Client: The target is the RICIN domain-containing protein from Streptomyces longwoodensis, possibly just one domain of it.

Target sequence: MHKWNDGTVQLKNANTNRCMFDSNDQGFTTRPCDSSANQSWYVHRWADNTLELKNQATTRCIDDSNLGFRTLGCNAGQFQSWF

Starting minibinder: QEYQIEFNFKVPGLSDLQVFSLIELMIQAFGLPGSEEVRKEYEERFKKRIESYRKKGSPEMKKSLDELEASAKKDAEELRNALLEVLQ

A model of the two together, with the target as the first chain:
């Protein structure tokens, strides 16, 4: 059996009880965990088996490059591909 | 949200995002089978980033970073498996 939708995940630091959060007005940060779209991430798998994490509210992707760890417009580049 | 994925690290002096960034590099370093060249690249980035924090960190931060580094492979594998379960 399989799922047809990419599931949404919440990414929680159990030590701090805060969740990864992205928004247009508050930026990429953490907040107390809630059910908002700002703390909901779609998980997509690319053909090379790397994963993309795309924010449900902002539609931006987690990006890690020498310019920082942040969210950017999704570009399928190596800095937004996980695994 | 359909799923919650947890990590459990505390590093004095680092923000939650900085901790996530270290875990992200370890997840990529222990990524899917067959990615040895990619794995080594992300291991190198992880070591550089953790060392940059360690160089200027308090004794407490250095200890926490040592503990994170010591458990990182196992914790990254657990988080990777949780993410892969979402895709099933």
């Amino acid at each position: 059996m399989h799922k047809w939708n990419d599931g949404t995940v919440q990414l929680k630091n159990a030590n701090t009880n805060r969740c990864m959060f992205d928004s247009n007005d508050q930026g990429f940060t953490t907040r107390p965990c809630d059910s908002s779209a700002n703390q909901s991430w779609y998980v997509h798998r690319w053909a090379d088996n790397t994963l993309e994490l795309k924010n449900q509210a902002t539609t931006r992707c987690i990006d890690d490059s020498n310019l920082g760890f942040r969210t950017l417009g999704c570009n399928a580049g190596q800095f937004q591909s996980w695994f | 949200q359909e799923y919650q994925i947890e990590f459990n690290f505390k590093v004095p002096g680092l923000s939650d995002l900085q901790v996530f960034s270290l875990i992200e590099l370890m997840i990529q370093a222990f990524g899917l089978p067959g990615s040895e060249e990619v794995r080594k690249e992300y291991e190198e980035r992880f070591k550089k980033r953790i060392e940059s924090y360690r160089k200027k960190g308090s004794p407490e931060m250095k200890k926490s970073l040592d503990e994170l580094e010591a458990s990182a492979k196992k914790d990254a594998e657990e988080l990777r498996n949780a993410l892969l379960e979402v895709l099933q």

Consultant: All structures and outcomes here are a model's predictions, plausible but unverified by measurement.

Client: In the first round, what does binder Gln4 to Trp do?

Consultant: Predicted binding is reduced. Gln4, in the binder's strand, hydrogen-bonds to target Gln10 and rests against Lys12. Bulky tryptophan may not fit there, but the model cannot place this variant reliably.

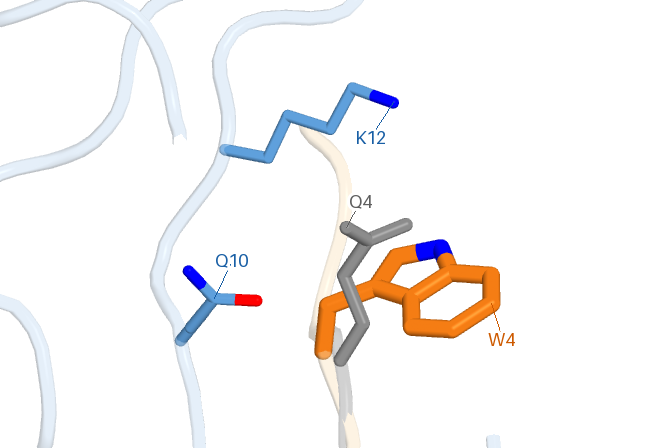
Gln4 to Trp by target Gln10 and Lys12, with the old side chain gray, the new orange and target residues blue. Throughout, dashed lines are the polar contacts of just the one model drawn; the text goes by what most predictions agree on, which may be fewer bonds.

Client: And Lys10 to Asn, Asp16 to Tyr and Leu83 to Phe?

Consultant: The design is less likely to bind, by the model, and its placement is uncertain. Binder Asp16 hydrogen-bonds to target Asn13, Thr16 and Thr30 and forms a salt bridge with Arg18. Losing that charge could be costly, though the other replacements may contribute.

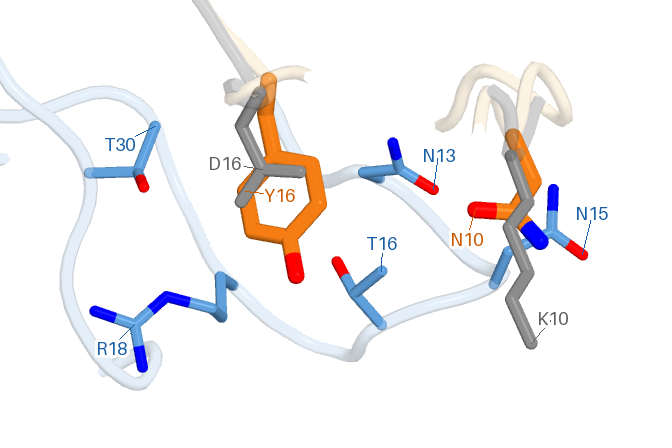
Asp16 to Tyr and Lys10 to Asn near target Asn15, Thr16 and Arg18.

Client: Leu17 to Asp with Arg45 to Asn?

Consultant: The modelled interaction gets weaker. Binder Leu17 lies against target Phe28, Thr29, Thr30 and Phe69, a poor setting for a charge, while binder Arg45 pairs with target Asp64. Neither new residue holds a contact.

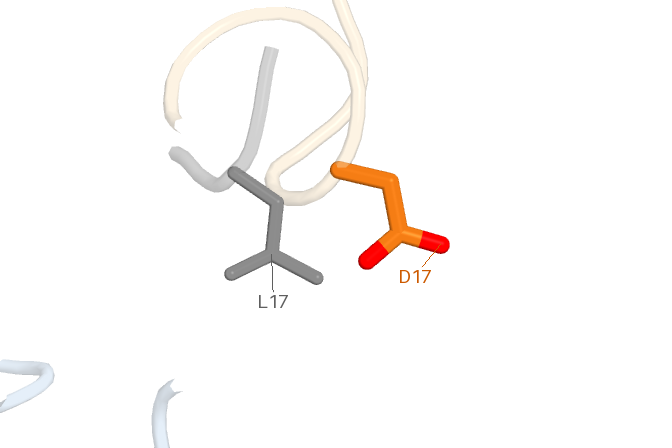
Leu17 to Asp, with the old binder overlaid on the new pose.

Client: Ser21 to Glu, Leu32 to Asn and Arg45 to Glu?

Consultant: Predicted binding is essentially unchanged. Binder Glu21 brings negative charge near target Asp64, which loses its salt bridges to binder positions 45 and 49, while binder Asn32 still touches target Phe83. Those bridges appear dispensable here.

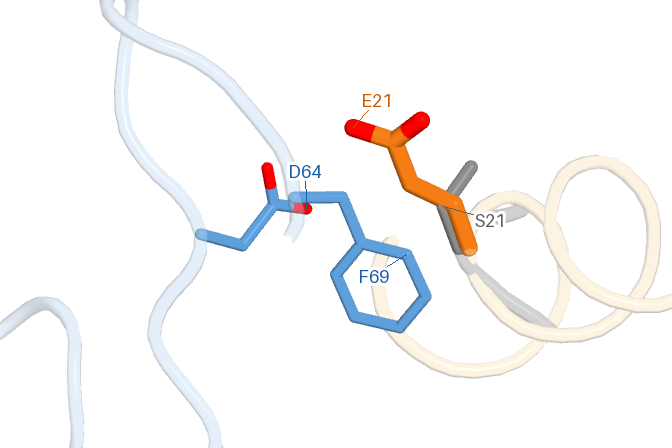
Ser21 to Glu beside target Asp64 and Phe69.

Client: Glu2 to Gln, Lys10 to Gln and Tyr42 to Val?

Consultant: The design is about level by the score. Binder Gln2 gains hydrogen bonds to target Thr8 and Ser40, and binder Gln10 stays against target Asn15, but valine drops tyrosine's bond to the target's Gln78 backbone. These may cancel.

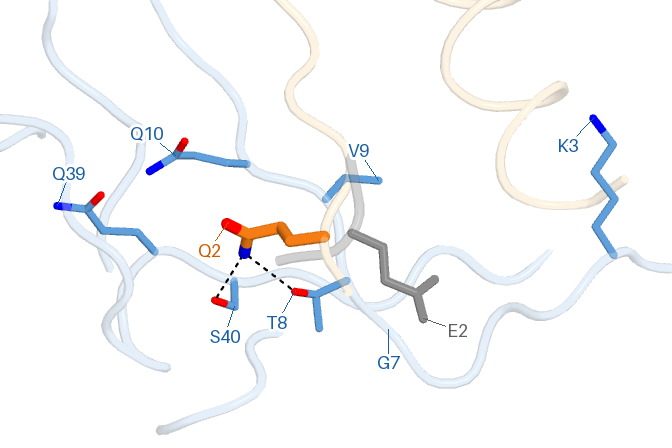
Glu2 to Gln near target Thr8 and Ser40.

Client: Phe20 to Leu alone?

Consultant: Predicted binding is weaker. In the binder's first helix, Phe20 meets target Leu11, Met20 and Phe69. Leucine misses Leu11 and probably fills this hydrophobic patch less well.

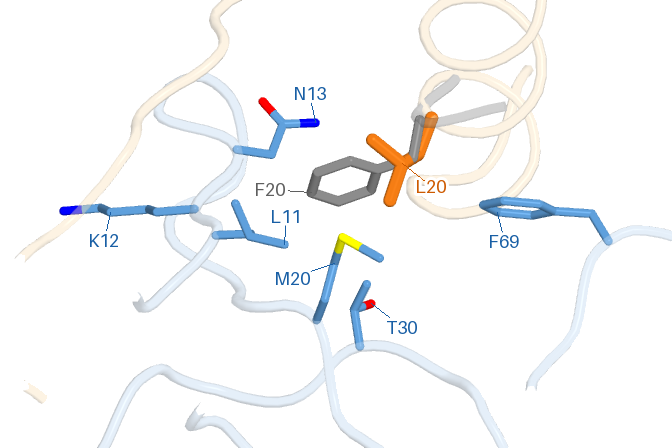
Phe20 to Leu among target Leu11, Met20 and Phe69.

Client: What about Phe7 to Asn?

Consultant: The modelled interaction holds steady. Either residue makes backbone hydrogen bonds with target Lys12 and Ala14, so strand pairing seems to matter more than the ring. The starting design is still the current lead.

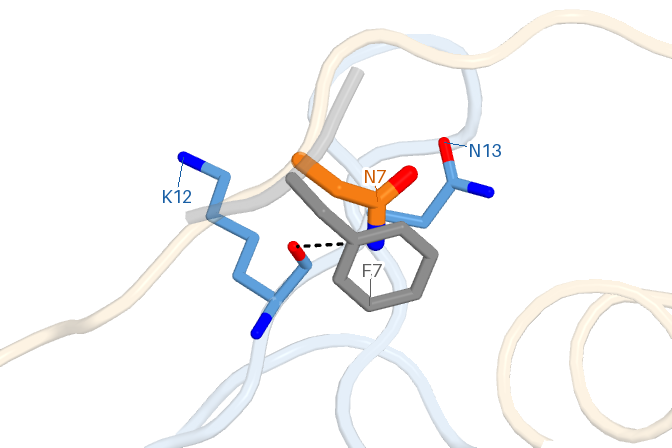
Phe7 to Asn beside target Lys12 and Asn13.

Client: Gln28 to Asn?

Consultant: Predicted binding is improved, and this becomes the current lead. Glutamine only grazes the target's chain end, whereas asparagine hydrogen-bonds to the backbone of target Ser81 and Phe83 and nestles against Trp82. The shorter side chain apparently positions its amide better.

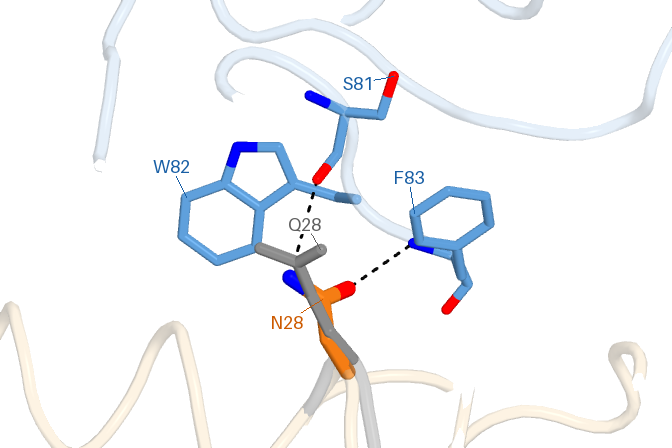
Gln28 to Asn by target Ser81, Trp82 and Phe83.

Client: Phe9 to Arg and Pro33 to Asn?

Consultant: The design is more likely to bind, by the model, so both carry forward. In the binder's loops, Arg9 makes a backbone hydrogen bond to target Asn13, which phenylalanine only brushes in the preceding lead. Asn33 bonds to the target's Asn49 backbone, where proline has no lasting contact. Either could be responsible.

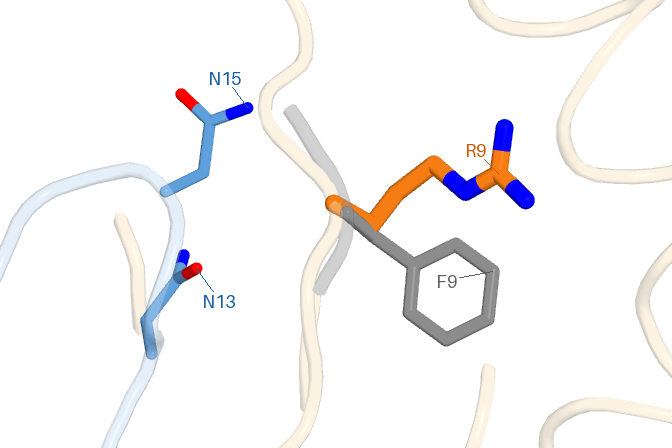
Phe9 to Arg near target Asn13 and Asn15.

Client: Glu24 to Ile?

Consultant: It is inferior to the current lead by the score, despite removing a negative charge near target Asp64. Isoleucine still touches target Phe69 and Trp82, but binder Phe20 and Leu83 lose Trp82. Glutamate's longer side chain may support the surrounding packing.

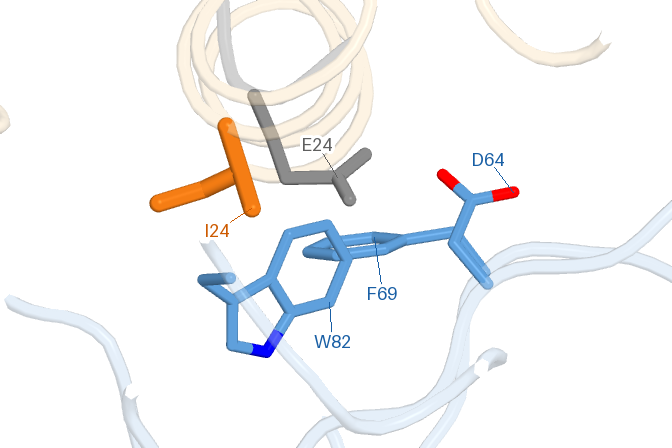
Glu24 to Ile among target Asp64, Phe69 and Trp82.

Client: Tyr3 to Leu, Asp16 to Arg and Leu87 to Lys?

Consultant: Predicted binding is much weaker, with no dependable placement. Arginine would face target Arg18 with a like charge, and lysine would put charge where binder Leu87 meets target Val43, Arg45 and Leu51. Position 3 also belongs to the pairing strand, so the cause is unresolved.

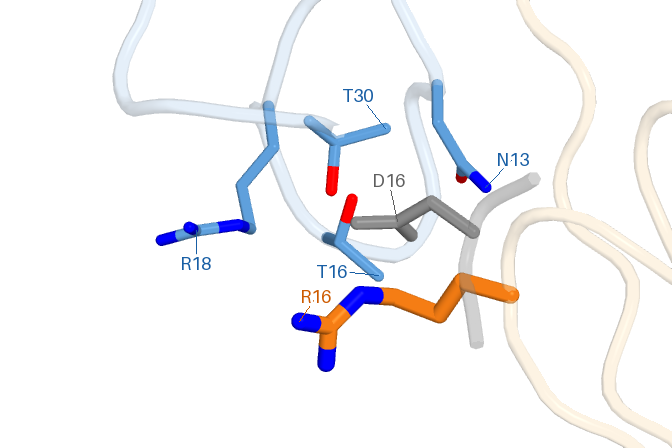
Asp16 to Arg near target Asn13, Thr16, Arg18 and Thr30.

Client: Val86 to Leu?

Consultant: Predicted binding is reduced. From the binder's third helix, valine touches target Val9 and Val43, while leucine keeps only Val9. The larger side chain may fit awkwardly.

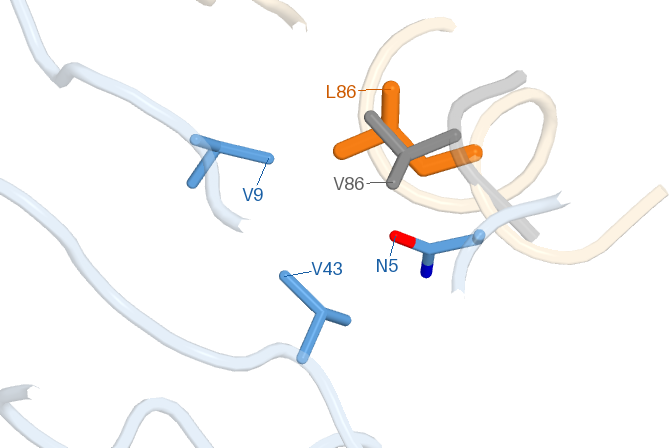
Val86 to Leu near target Val9 and Val43.

Client: Ile5 to Pro, Phe20 to Tyr and Ile27 to Val?

Consultant: The modelled interaction gets far weaker. Proline lacks a backbone amide hydrogen, and position 5 loses its pairing with target Gln10 and its contact with Leu11, a plausible cause. Binder Tyr20 also shifts, bonding to the target's Leu11 and Lys12 backbone but leaving Trp82, which binder Val27 still touches.

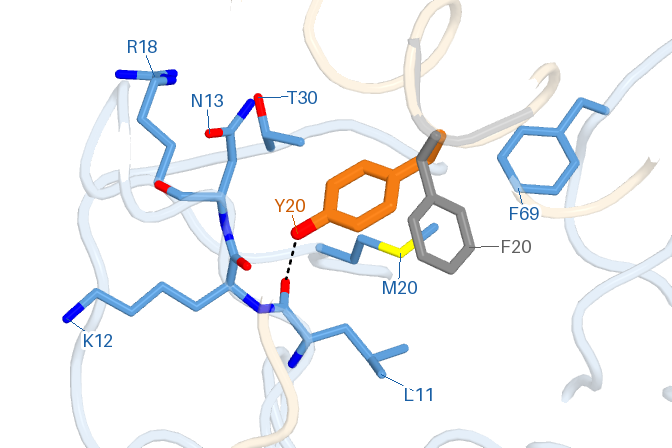
Phe20 to Tyr among target Leu11, Lys12, Met20 and Phe69.

Client: Arg9 to Phe with Glu24 to Ser?

Consultant: The design is much less likely to bind, by the model. Binder Phe9 keeps the backbone bond to target Asn13, but Ser24 no longer reaches target Asp64 or Phe69, and binder Phe20, Ile27 and Leu83 lose target Trp82. That echoes the Ile24 round, though position 9 may contribute.

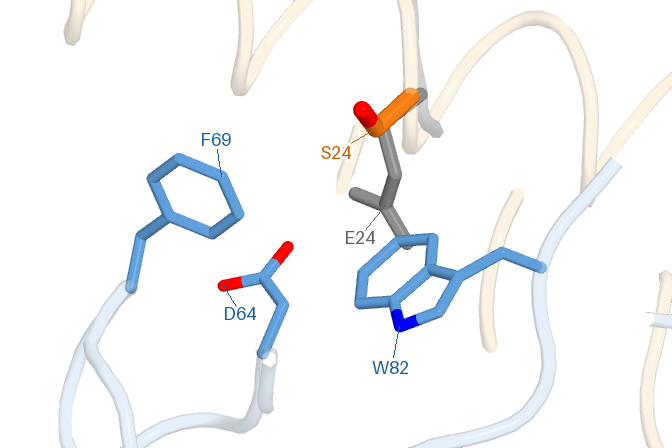
Glu24 to Ser by target Asp64, Phe69 and Trp82.

Client: Glu2 to Ser, Gly34 to Ala and Val86 to Ala?

Consultant: Predicted binding is stronger, making this the current lead. Binder Ser2 trades backbone pairing with target Thr8 for side-chain hydrogen bonds to Thr8 and Ser40. Binder Ala34 settles against target Phe83, which glycine scarcely meets, while Ala86 largely withdraws from the target. The credit cannot be divided.

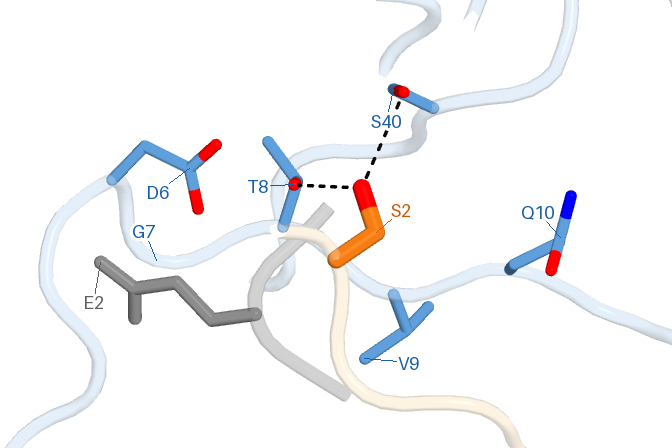
Glu2 to Ser near target Thr8, Val9 and Ser40.

Client: Tyr3 to Phe and Arg49 to Lys?

Consultant: The pair is inferior by the score. Binder Phe3 keeps the strand pairing but swaps target Trp4 for Val9, and binder Lys49 retains the salt bridge to target Asp64. Such modest shifts do not clearly explain the decline.

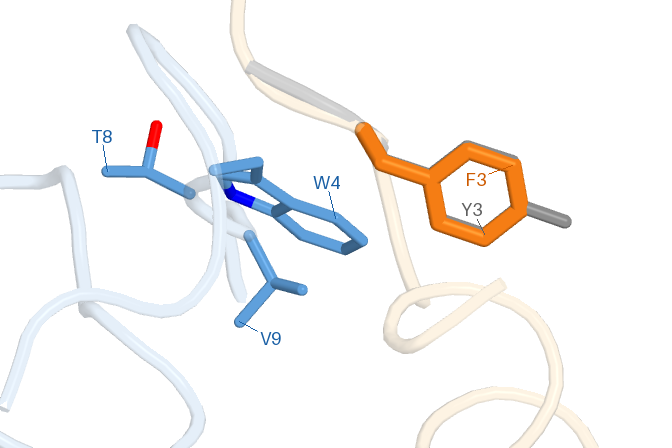
Tyr3 to Phe by target Trp4, Thr8 and Val9.

Client: Ser2 to Glu with Asn33 to Gln?

Consultant: The modelled interaction gets weaker. Binder Glu2 gives up the bond to target Ser40, and Gln33 loses the hydrogen bonds to the backbone of target Asn49 and Phe83. Both sites may prefer shorter polar side chains.

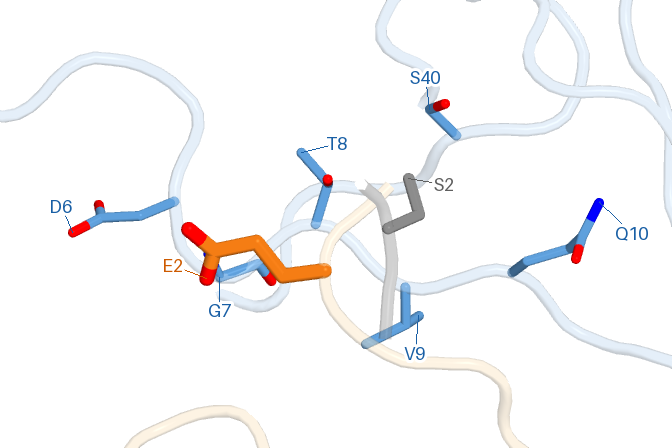
Ser2 to Glu near target Asp6, Thr8 and Ser40.

Client: Asn33 to Ile by itself?

Consultant: Predicted binding is reduced. Isoleucine touches target Thr50 and Phe83, but its side chain cannot hydrogen-bond to target Asn49, and binder positions 32 and 33 lose their backbone bonds with target Phe83. Asparagine seems to anchor this loop.

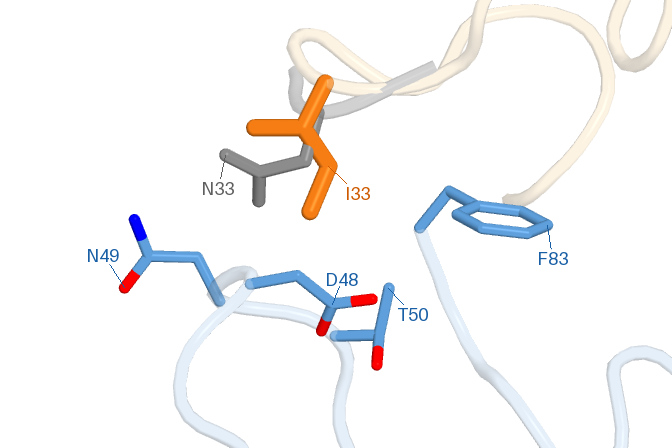
Asn33 to Ile near target Asn49, Thr50 and Phe83.

Client: Phe7 to Glu and Asp16 to Ser?

Consultant: Predicted binding is far weaker. Binder Glu7 keeps the strand pairing but loses the ring's packing on target Lys12 and Asn13. Binder Ser16 bonds only to target Thr16, forfeiting Asn13, Thr30 and Arg18. Since Asn7 is tolerated earlier, I suspect position 16, without proof.

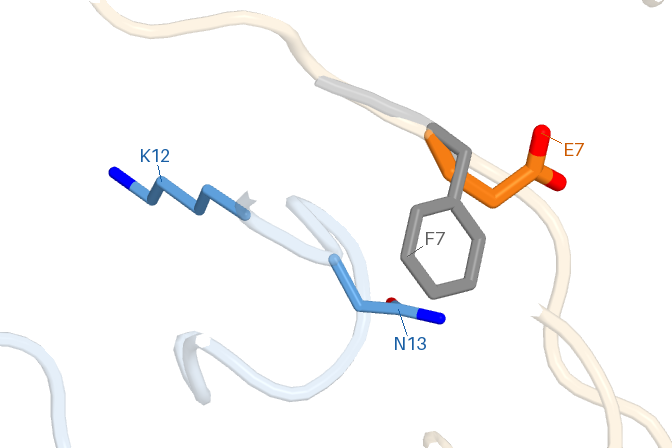
Phe7 to Glu beside target Lys12 and Asn13.

Client: Which design comes out best overall?

Consultant: The one combining Glu2 to Ser, Phe9 to Arg, Gln28 to Asn, Pro33 to Asn, Gly34 to Ala and Val86 to Ala. Its predicted binding is far stronger than the starting design's, with a confidently modelled interface.

Its sequence: QSYQIEFNRKVPGLSDLQVFSLIELMINAFGLNASEEVRKEYEERFKKRIESYRKKGSPEMKKSLDELEASAKKDAEELRNALLEALQ

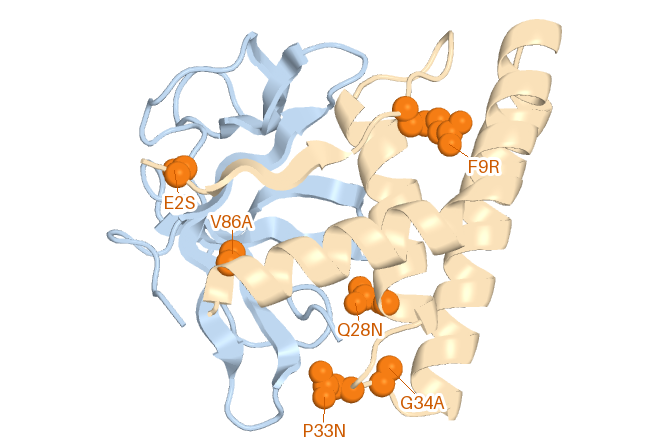
The final complex, with the target pale blue, the binder pale orange and changed side chains as orange spheres.

Client: What does this target want from a binder?

Consultant: The predictions favor a binder strand, positions 3 to 7, paired with target Thr8 through Ala14 and keeping Gln4 and Ile5. In the first helix, they favor Asp16 facing target Arg18, hydrophobic Leu17 and aromatic Phe20 over the patch around target Met20, and Glu24 beside target Trp82. Short amides at binder positions 28 and 33 suit the target's backbone at Phe83 and Asn49. Small residues at binder positions 2, 34 and 86, and hydrophobic Leu87, have support mainly from combined replacements.

The predictions argue against tryptophan at binder position 4, leucine at 20 or 86, and isoleucine at 24 or 33. Less directly, they discourage proline in the strand, removing the charge at 16, and adding charge at 17 or 87.